# Mutating a minibinder against a phage AdoMet_MTases domain protein

Target, an AdoMet_MTases domain-containing protein from an uncultured Caudovirales phage: MSNSGLTLNLGSGKDRRDDCINADIRSDVGADWVIDISKLKWGEVVKMGEQYVSIKPGVFERIIAFDVLEHIPDLVKAMTNCRDMLALGGEMHIVVPYELSLGAWQDPTHVRAFNENSWVYYCAWHWYLGWLGTRFEMTHLDFRLSEYGKTLELEEDELLRTPRAVDSMYVVLRKIPV

Starting minibinder, 78 residues: MSLDNLTPEDKQRMVDEAKAAIRKRADEEGEISQEEADASIAELEAFAASGEAQSSRKLVDYVLEMWRQVVFKIRIRR

The target site combines an aromatic-rich helical patch (N117 to Y128), a strand (E137 to L145) and a charged helix bearing E156, D157 and R161. Throughout, residues numbered above 100 are the target's and the rest are the binder's. None of these binders has been made or tested; structures and outcomes alike are computed. Each design modifies the current lead, the best so far.

## Design 1

Q: Binder loop residue I74 rests against the target's F143 and L160. Is I74R likely to strengthen binding?

A: No, it is probably neutral, so I74 stays. R74 trades that packing for a backbone hydrogen bond to E156, perhaps an even exchange.

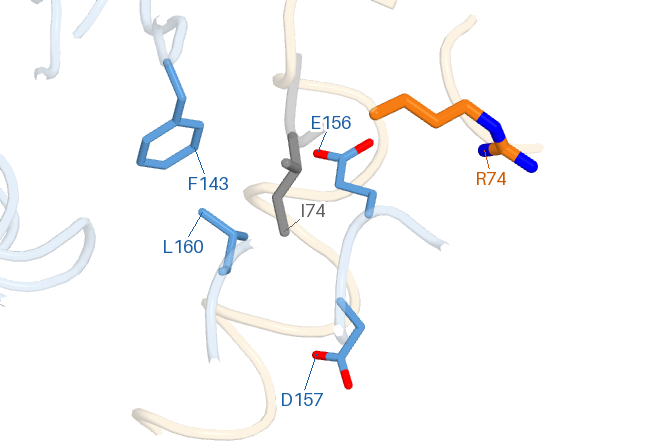
I74R, with the old side chain gray, the new one orange, and target F143, E156, D157 and L160 blue. Dashes in these pictures mark polar contacts in a single prediction; the text counts only contacts that most of the models share.

## Design 2

Q: Loop residue F72 lies against E116 and L141. Would F72Y be preferred over the current lead?

A: Yes, it is predicted to bind better and becomes the lead. Tyrosine keeps the ring contacts and hydrogen-bonds to N117, so its hydroxyl probably suits this partly polar spot.

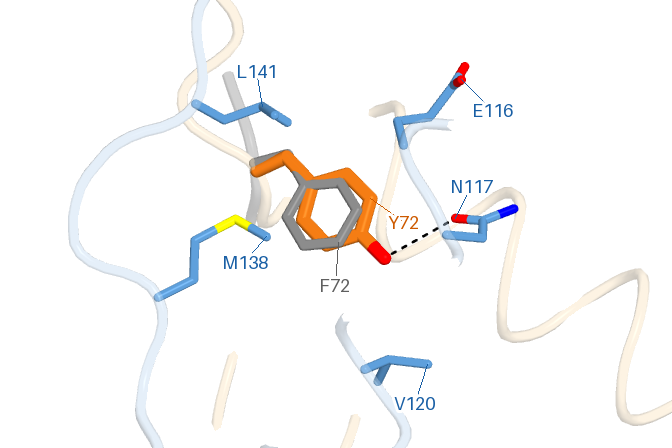
F72Y beside target E116, N117 and L141.

## Design 3

Q: M14, in helix 1, touches W125 and W127. Does M14V outperform the current lead?

A: No, it is predicted to underperform and is dropped. Valine contacts W127 but appears too short to reach W125 as well.

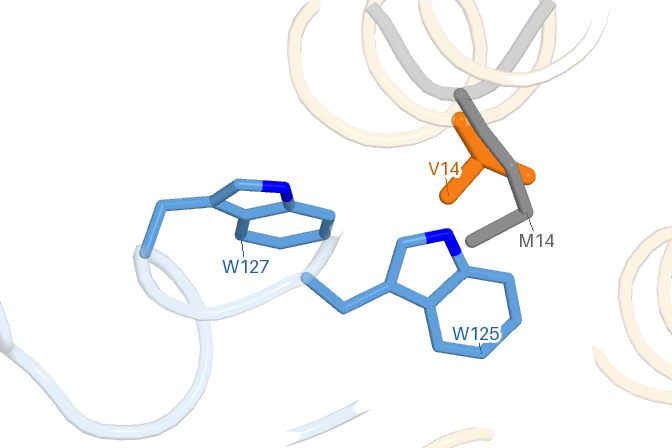
M14V beside target W125 and W127.

## Design 4

Q: E17, in helix 1, hydrogen-bonds to W127. Is the E17T version a better binder than the current lead?

A: No, it is modelled as a poorer binder, so E17 stays. Threonine only grazes A124, and the lost hydrogen bond may explain the cost.

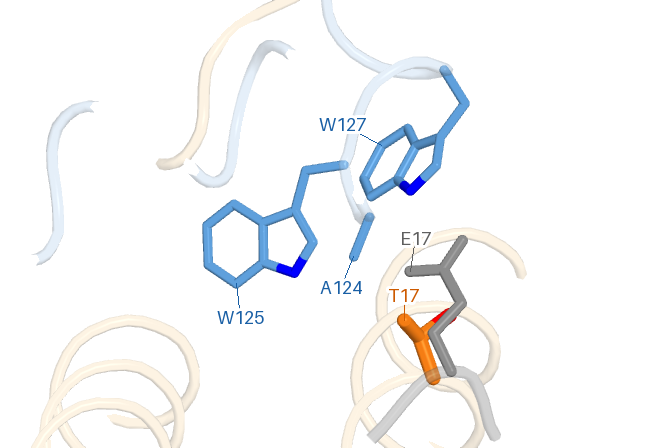
E17T near target A124, W125 and W127.

## Design 5

Q: Loop residue L6 brushes W127, while W67, in helix 3, covers V120 and A124. Are L6K and W67Y together likely to strengthen binding?

A: Yes, likely, and both enter the lead. K6 lies against Y128, which L3 leaves, and Y67 keeps V120. Nearby, V63 gains W125 and L64 gains V120. The smaller ring may let helix 3 settle closer, but this pair cannot show which mutation helps.

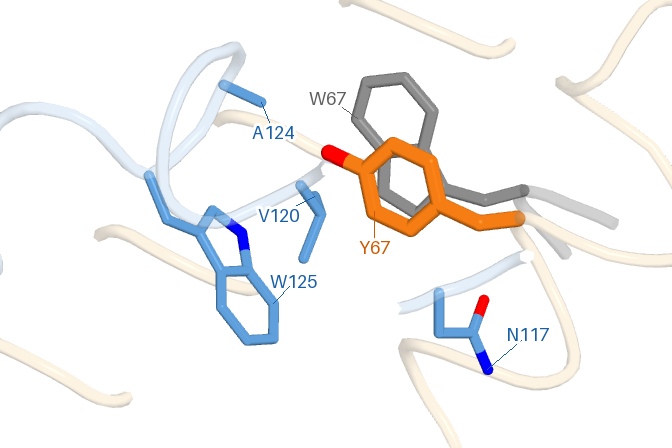
W67Y beside target V120, A124 and W125.

## Design 6

Q: In helix 1, D10 leans on W127, and E17 now only skims A124 and W127. Would D10L with E17Q be preferred over the current lead?

A: No, the lead is predicted to bind better and stays. L10 still touches W127, and Q17 hydrogen-bonds to W127 and the A124 backbone. Losing K6's contact with Y128 and L64's with V120 may outweigh those bonds, though neither mutation can be blamed alone.

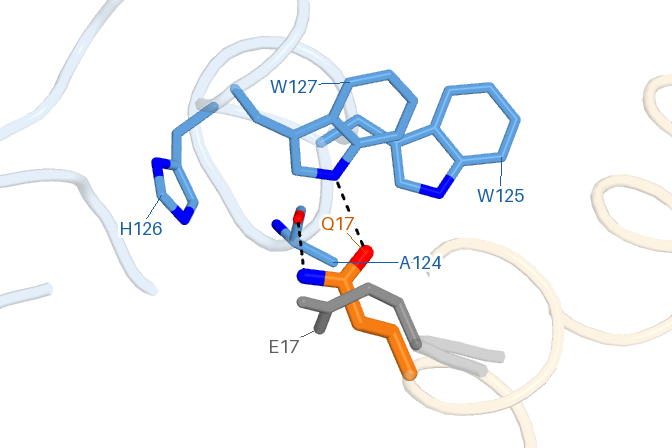
E17Q near target A124 and W127.

## Design 7

Q: R13, in helix 1, lies along W127, and L64, in helix 3, meets N117, V120 and W125. Does R13W with L64M outperform the current lead?

A: No, it is predicted to underperform badly, and both are dropped. W13 keeps W127 and hydrogen-bonds to the A124 backbone, while M64 adds Y121. Elsewhere K6 leaves Y128 and I76 leaves L160, but the contacts do not explain so large a decline.

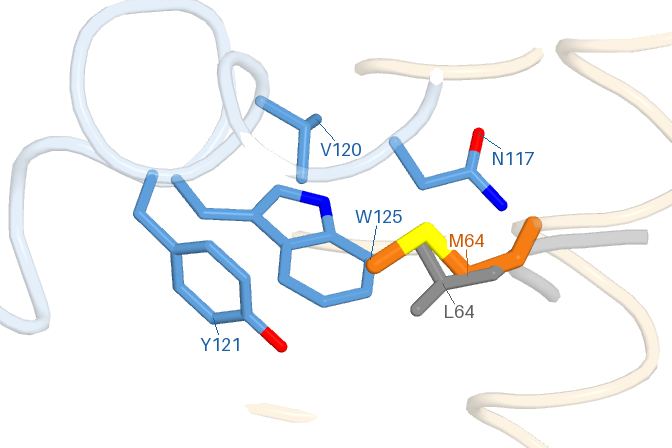
L64M among target N117, V120, Y121 and W125.

## Design 8

Q: R77, in the binder's strand, touches D142 and pairs its backbone with F143 and L145. Is the R77H version a better binder?

A: No, the two are modelled as on par, so R77 stays. Histidine gains a hydrogen bond to D142 and loses the backbone bond to L145, changes that may cancel.

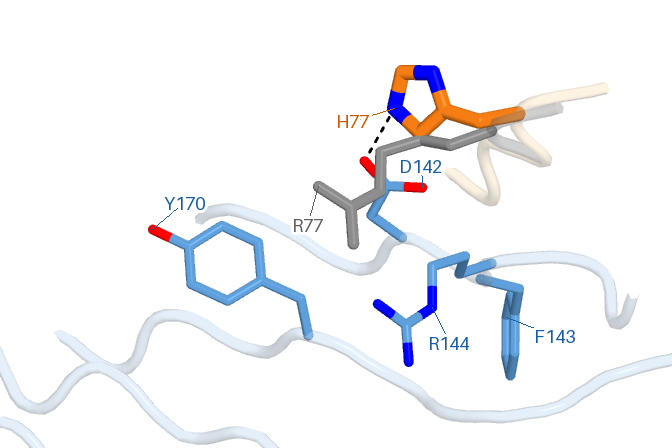
R77H beside target D142, F143 and R144.

## Design 9

Q: L64 nestles among N117, V120 and W125. Is L64I likely to strengthen binding?

A: No, it probably weakens binding greatly, so L64 stays. Isoleucine keeps N117 and W125 but loses V120. Branching closer to the backbone seems to fit this surface less well.

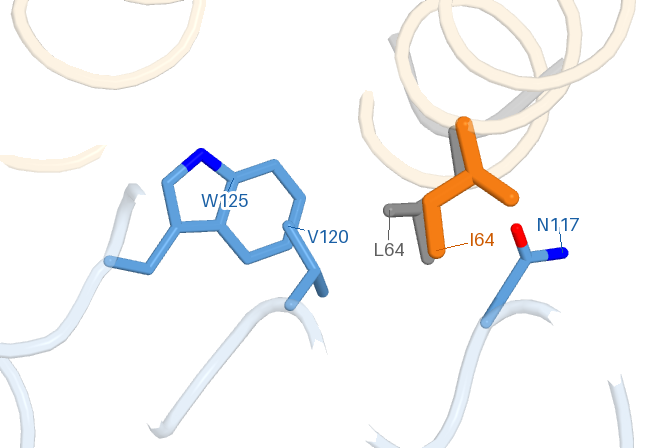
L64I beside target N117, V120 and W125.

## Design 10

Q: In the current lead, which carries K6 and Y67, E17 scarcely reaches A124 and W127. Would E17T be preferred here?

A: Yes, it is predicted to bind better and becomes the lead. T17 only brushes A124, W125 and W127, but D10 now hydrogen-bonds to W127. Unlike in design 4, E17 has no hydrogen bond to give up, which may explain the reversal.

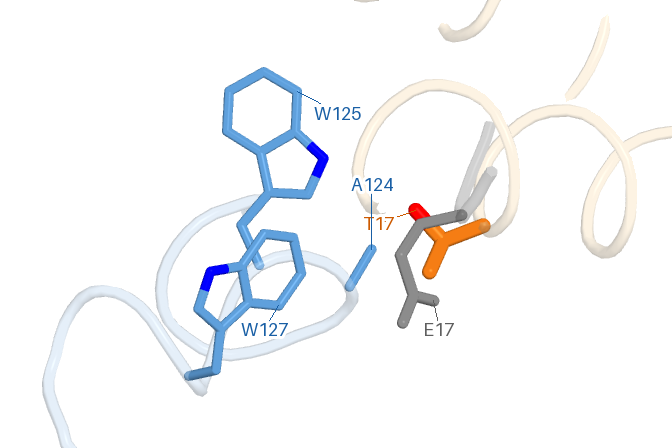
E17T near target A124, W125 and W127.

## Design 11

Q: With T17 in place, L64 still contacts N117, V120 and W125. Does L64I outperform this lead?

A: No, it is predicted to underperform and is dropped. Isoleucine again misses V120, reinforcing the inference that shape matters here beyond hydrophobicity.

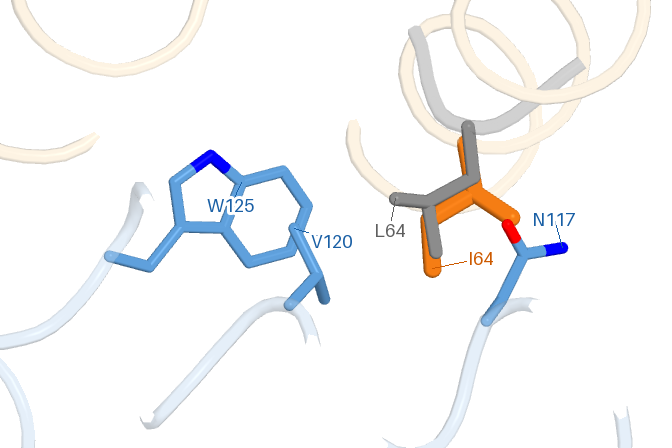
L64I beside target N117, V120 and W125.

## Design 12

Q: I74 now touches L141, F143, E156 and L160. Is the I74L version a better binder?

A: No, it is modelled as poorer, so I74 stays. Leucine keeps the hydrophobic partners but loses E156, and K24's salt bridge with E137 disappears. Reaching E156 may matter, since the neutral I74R also engages it.

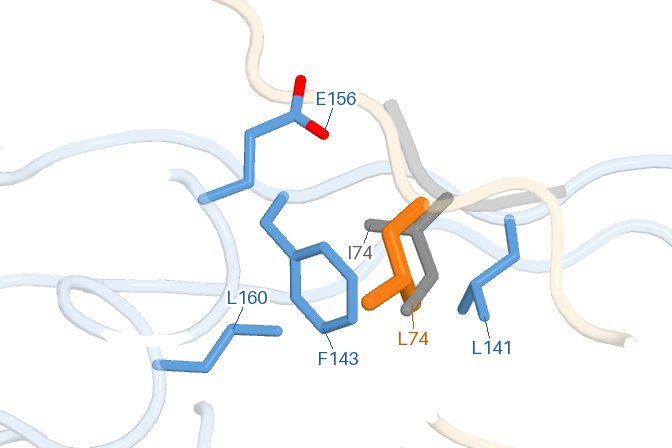
I74L among target L141, F143, E156 and L160.

## Design 13

Q: R13 rests on W127. Is R13F likely to strengthen binding?

A: No, it probably weakens binding sharply, so R13 stays. Phenylalanine still touches W127, but D10 loses its hydrogen bond there. Together with design 7, this suggests that the tryptophan ring prefers a flexible, positively charged neighbor to another aromatic.

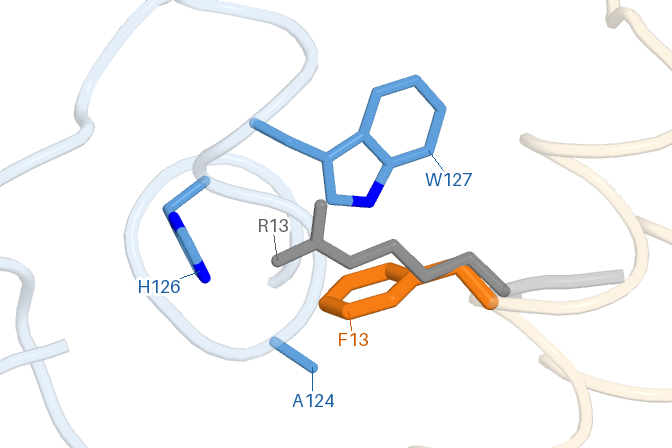
R13F near target A124, H126 and W127.

## Design 14

Q: Loop residue E31 makes no lasting contact with the target. Would E31D be preferred over the current lead?

A: No, neither is predicted to bind better, so E31 stays. Aspartate keeps the charge and is also clear of the target, probably leaving little to change.

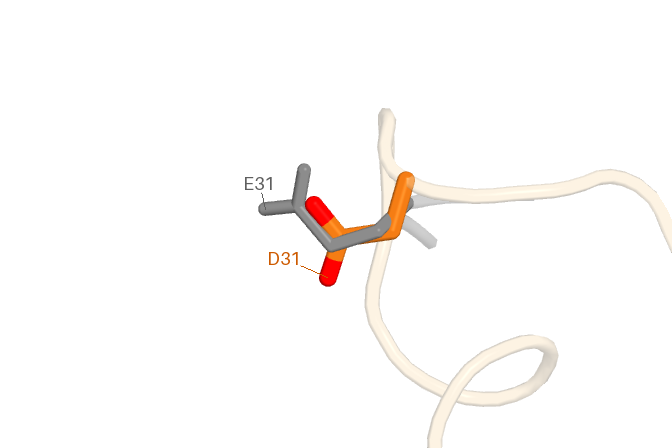
E31D, with no target residue close enough to draw.

## Design 15

Q: K6 lies against Y128. Does K6L, which restores the starting residue, outperform the current lead?

A: No, it is predicted to underperform, so K6 stays. Leucine merely grazes W127. L3 returns to the aromatic patch, but D10's hydrogen bond, V63's contact with W125 and L64's with V120 vanish. K6 therefore probably contributes to the gain in design 5.

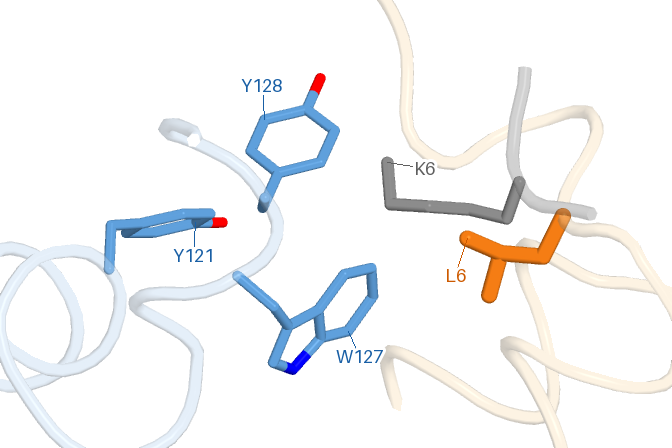
K6L near target Y121, W127 and Y128.

## Design 16

Q: R13 sits against W127. Is the R13K version a better binder than the current lead?

A: No, they are modelled as on par, so R13 stays. Lysine keeps the W127 contact, consistent with either long, positive side chain suiting the ring's electron-rich face.

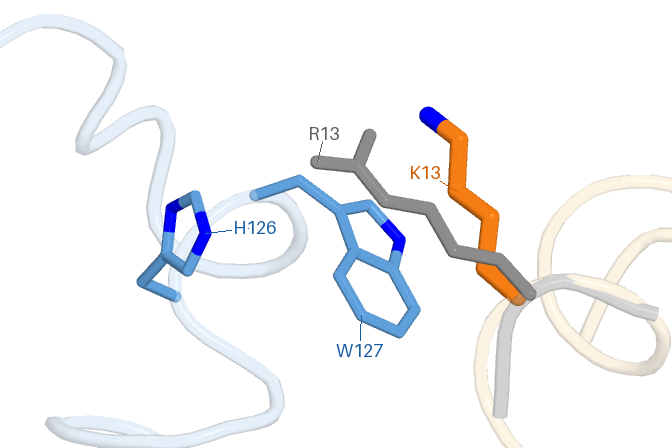
R13K beside target H126 and W127.

## What this target wants

The best design carries L6K, E17T, W67Y and F72Y and is predicted to bind far better than the start.

Final sequence: MSLDNKTPEDKQRMVDTAKAAIRKRADEEGEISQEEADASIAELEAFAASGEAQSSRKLVDYVLEMYRQVVYKIRIRR

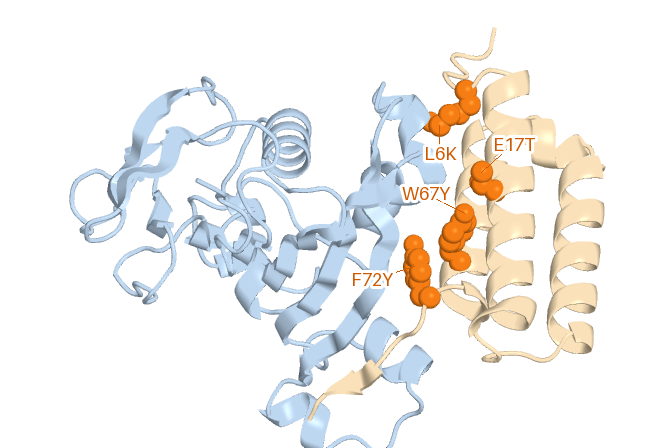
The final complex, with the target pale blue, the binder pale orange and the mutated side chains as orange spheres.

At the target's aromatic patch, the predictions favor lysine at binder position 6 against Y128, arginine or lysine at 13 against W127, methionine at 14 spanning W125 and W127, and leucine at 64 reaching V120. Threonine at 17 is favored only in the lead carrying K6 and Y67, and Y67 itself is never assessed alone.

Toward the target's strand, they favor tyrosine at 72 for packing plus a hydrogen bond to N117, and isoleucine over leucine at 74. Binder residues 75 to 77 run alongside that strand, held by backbone hydrogen bonds, with histidine tolerated at 77. K24, E65 and R68 form modelled salt bridges that no mutation probes.

The predictions argue against aromatics at 13, valine at 14 and leucine at 6, and against treating leucine and isoleucine as interchangeable at 64 or 74.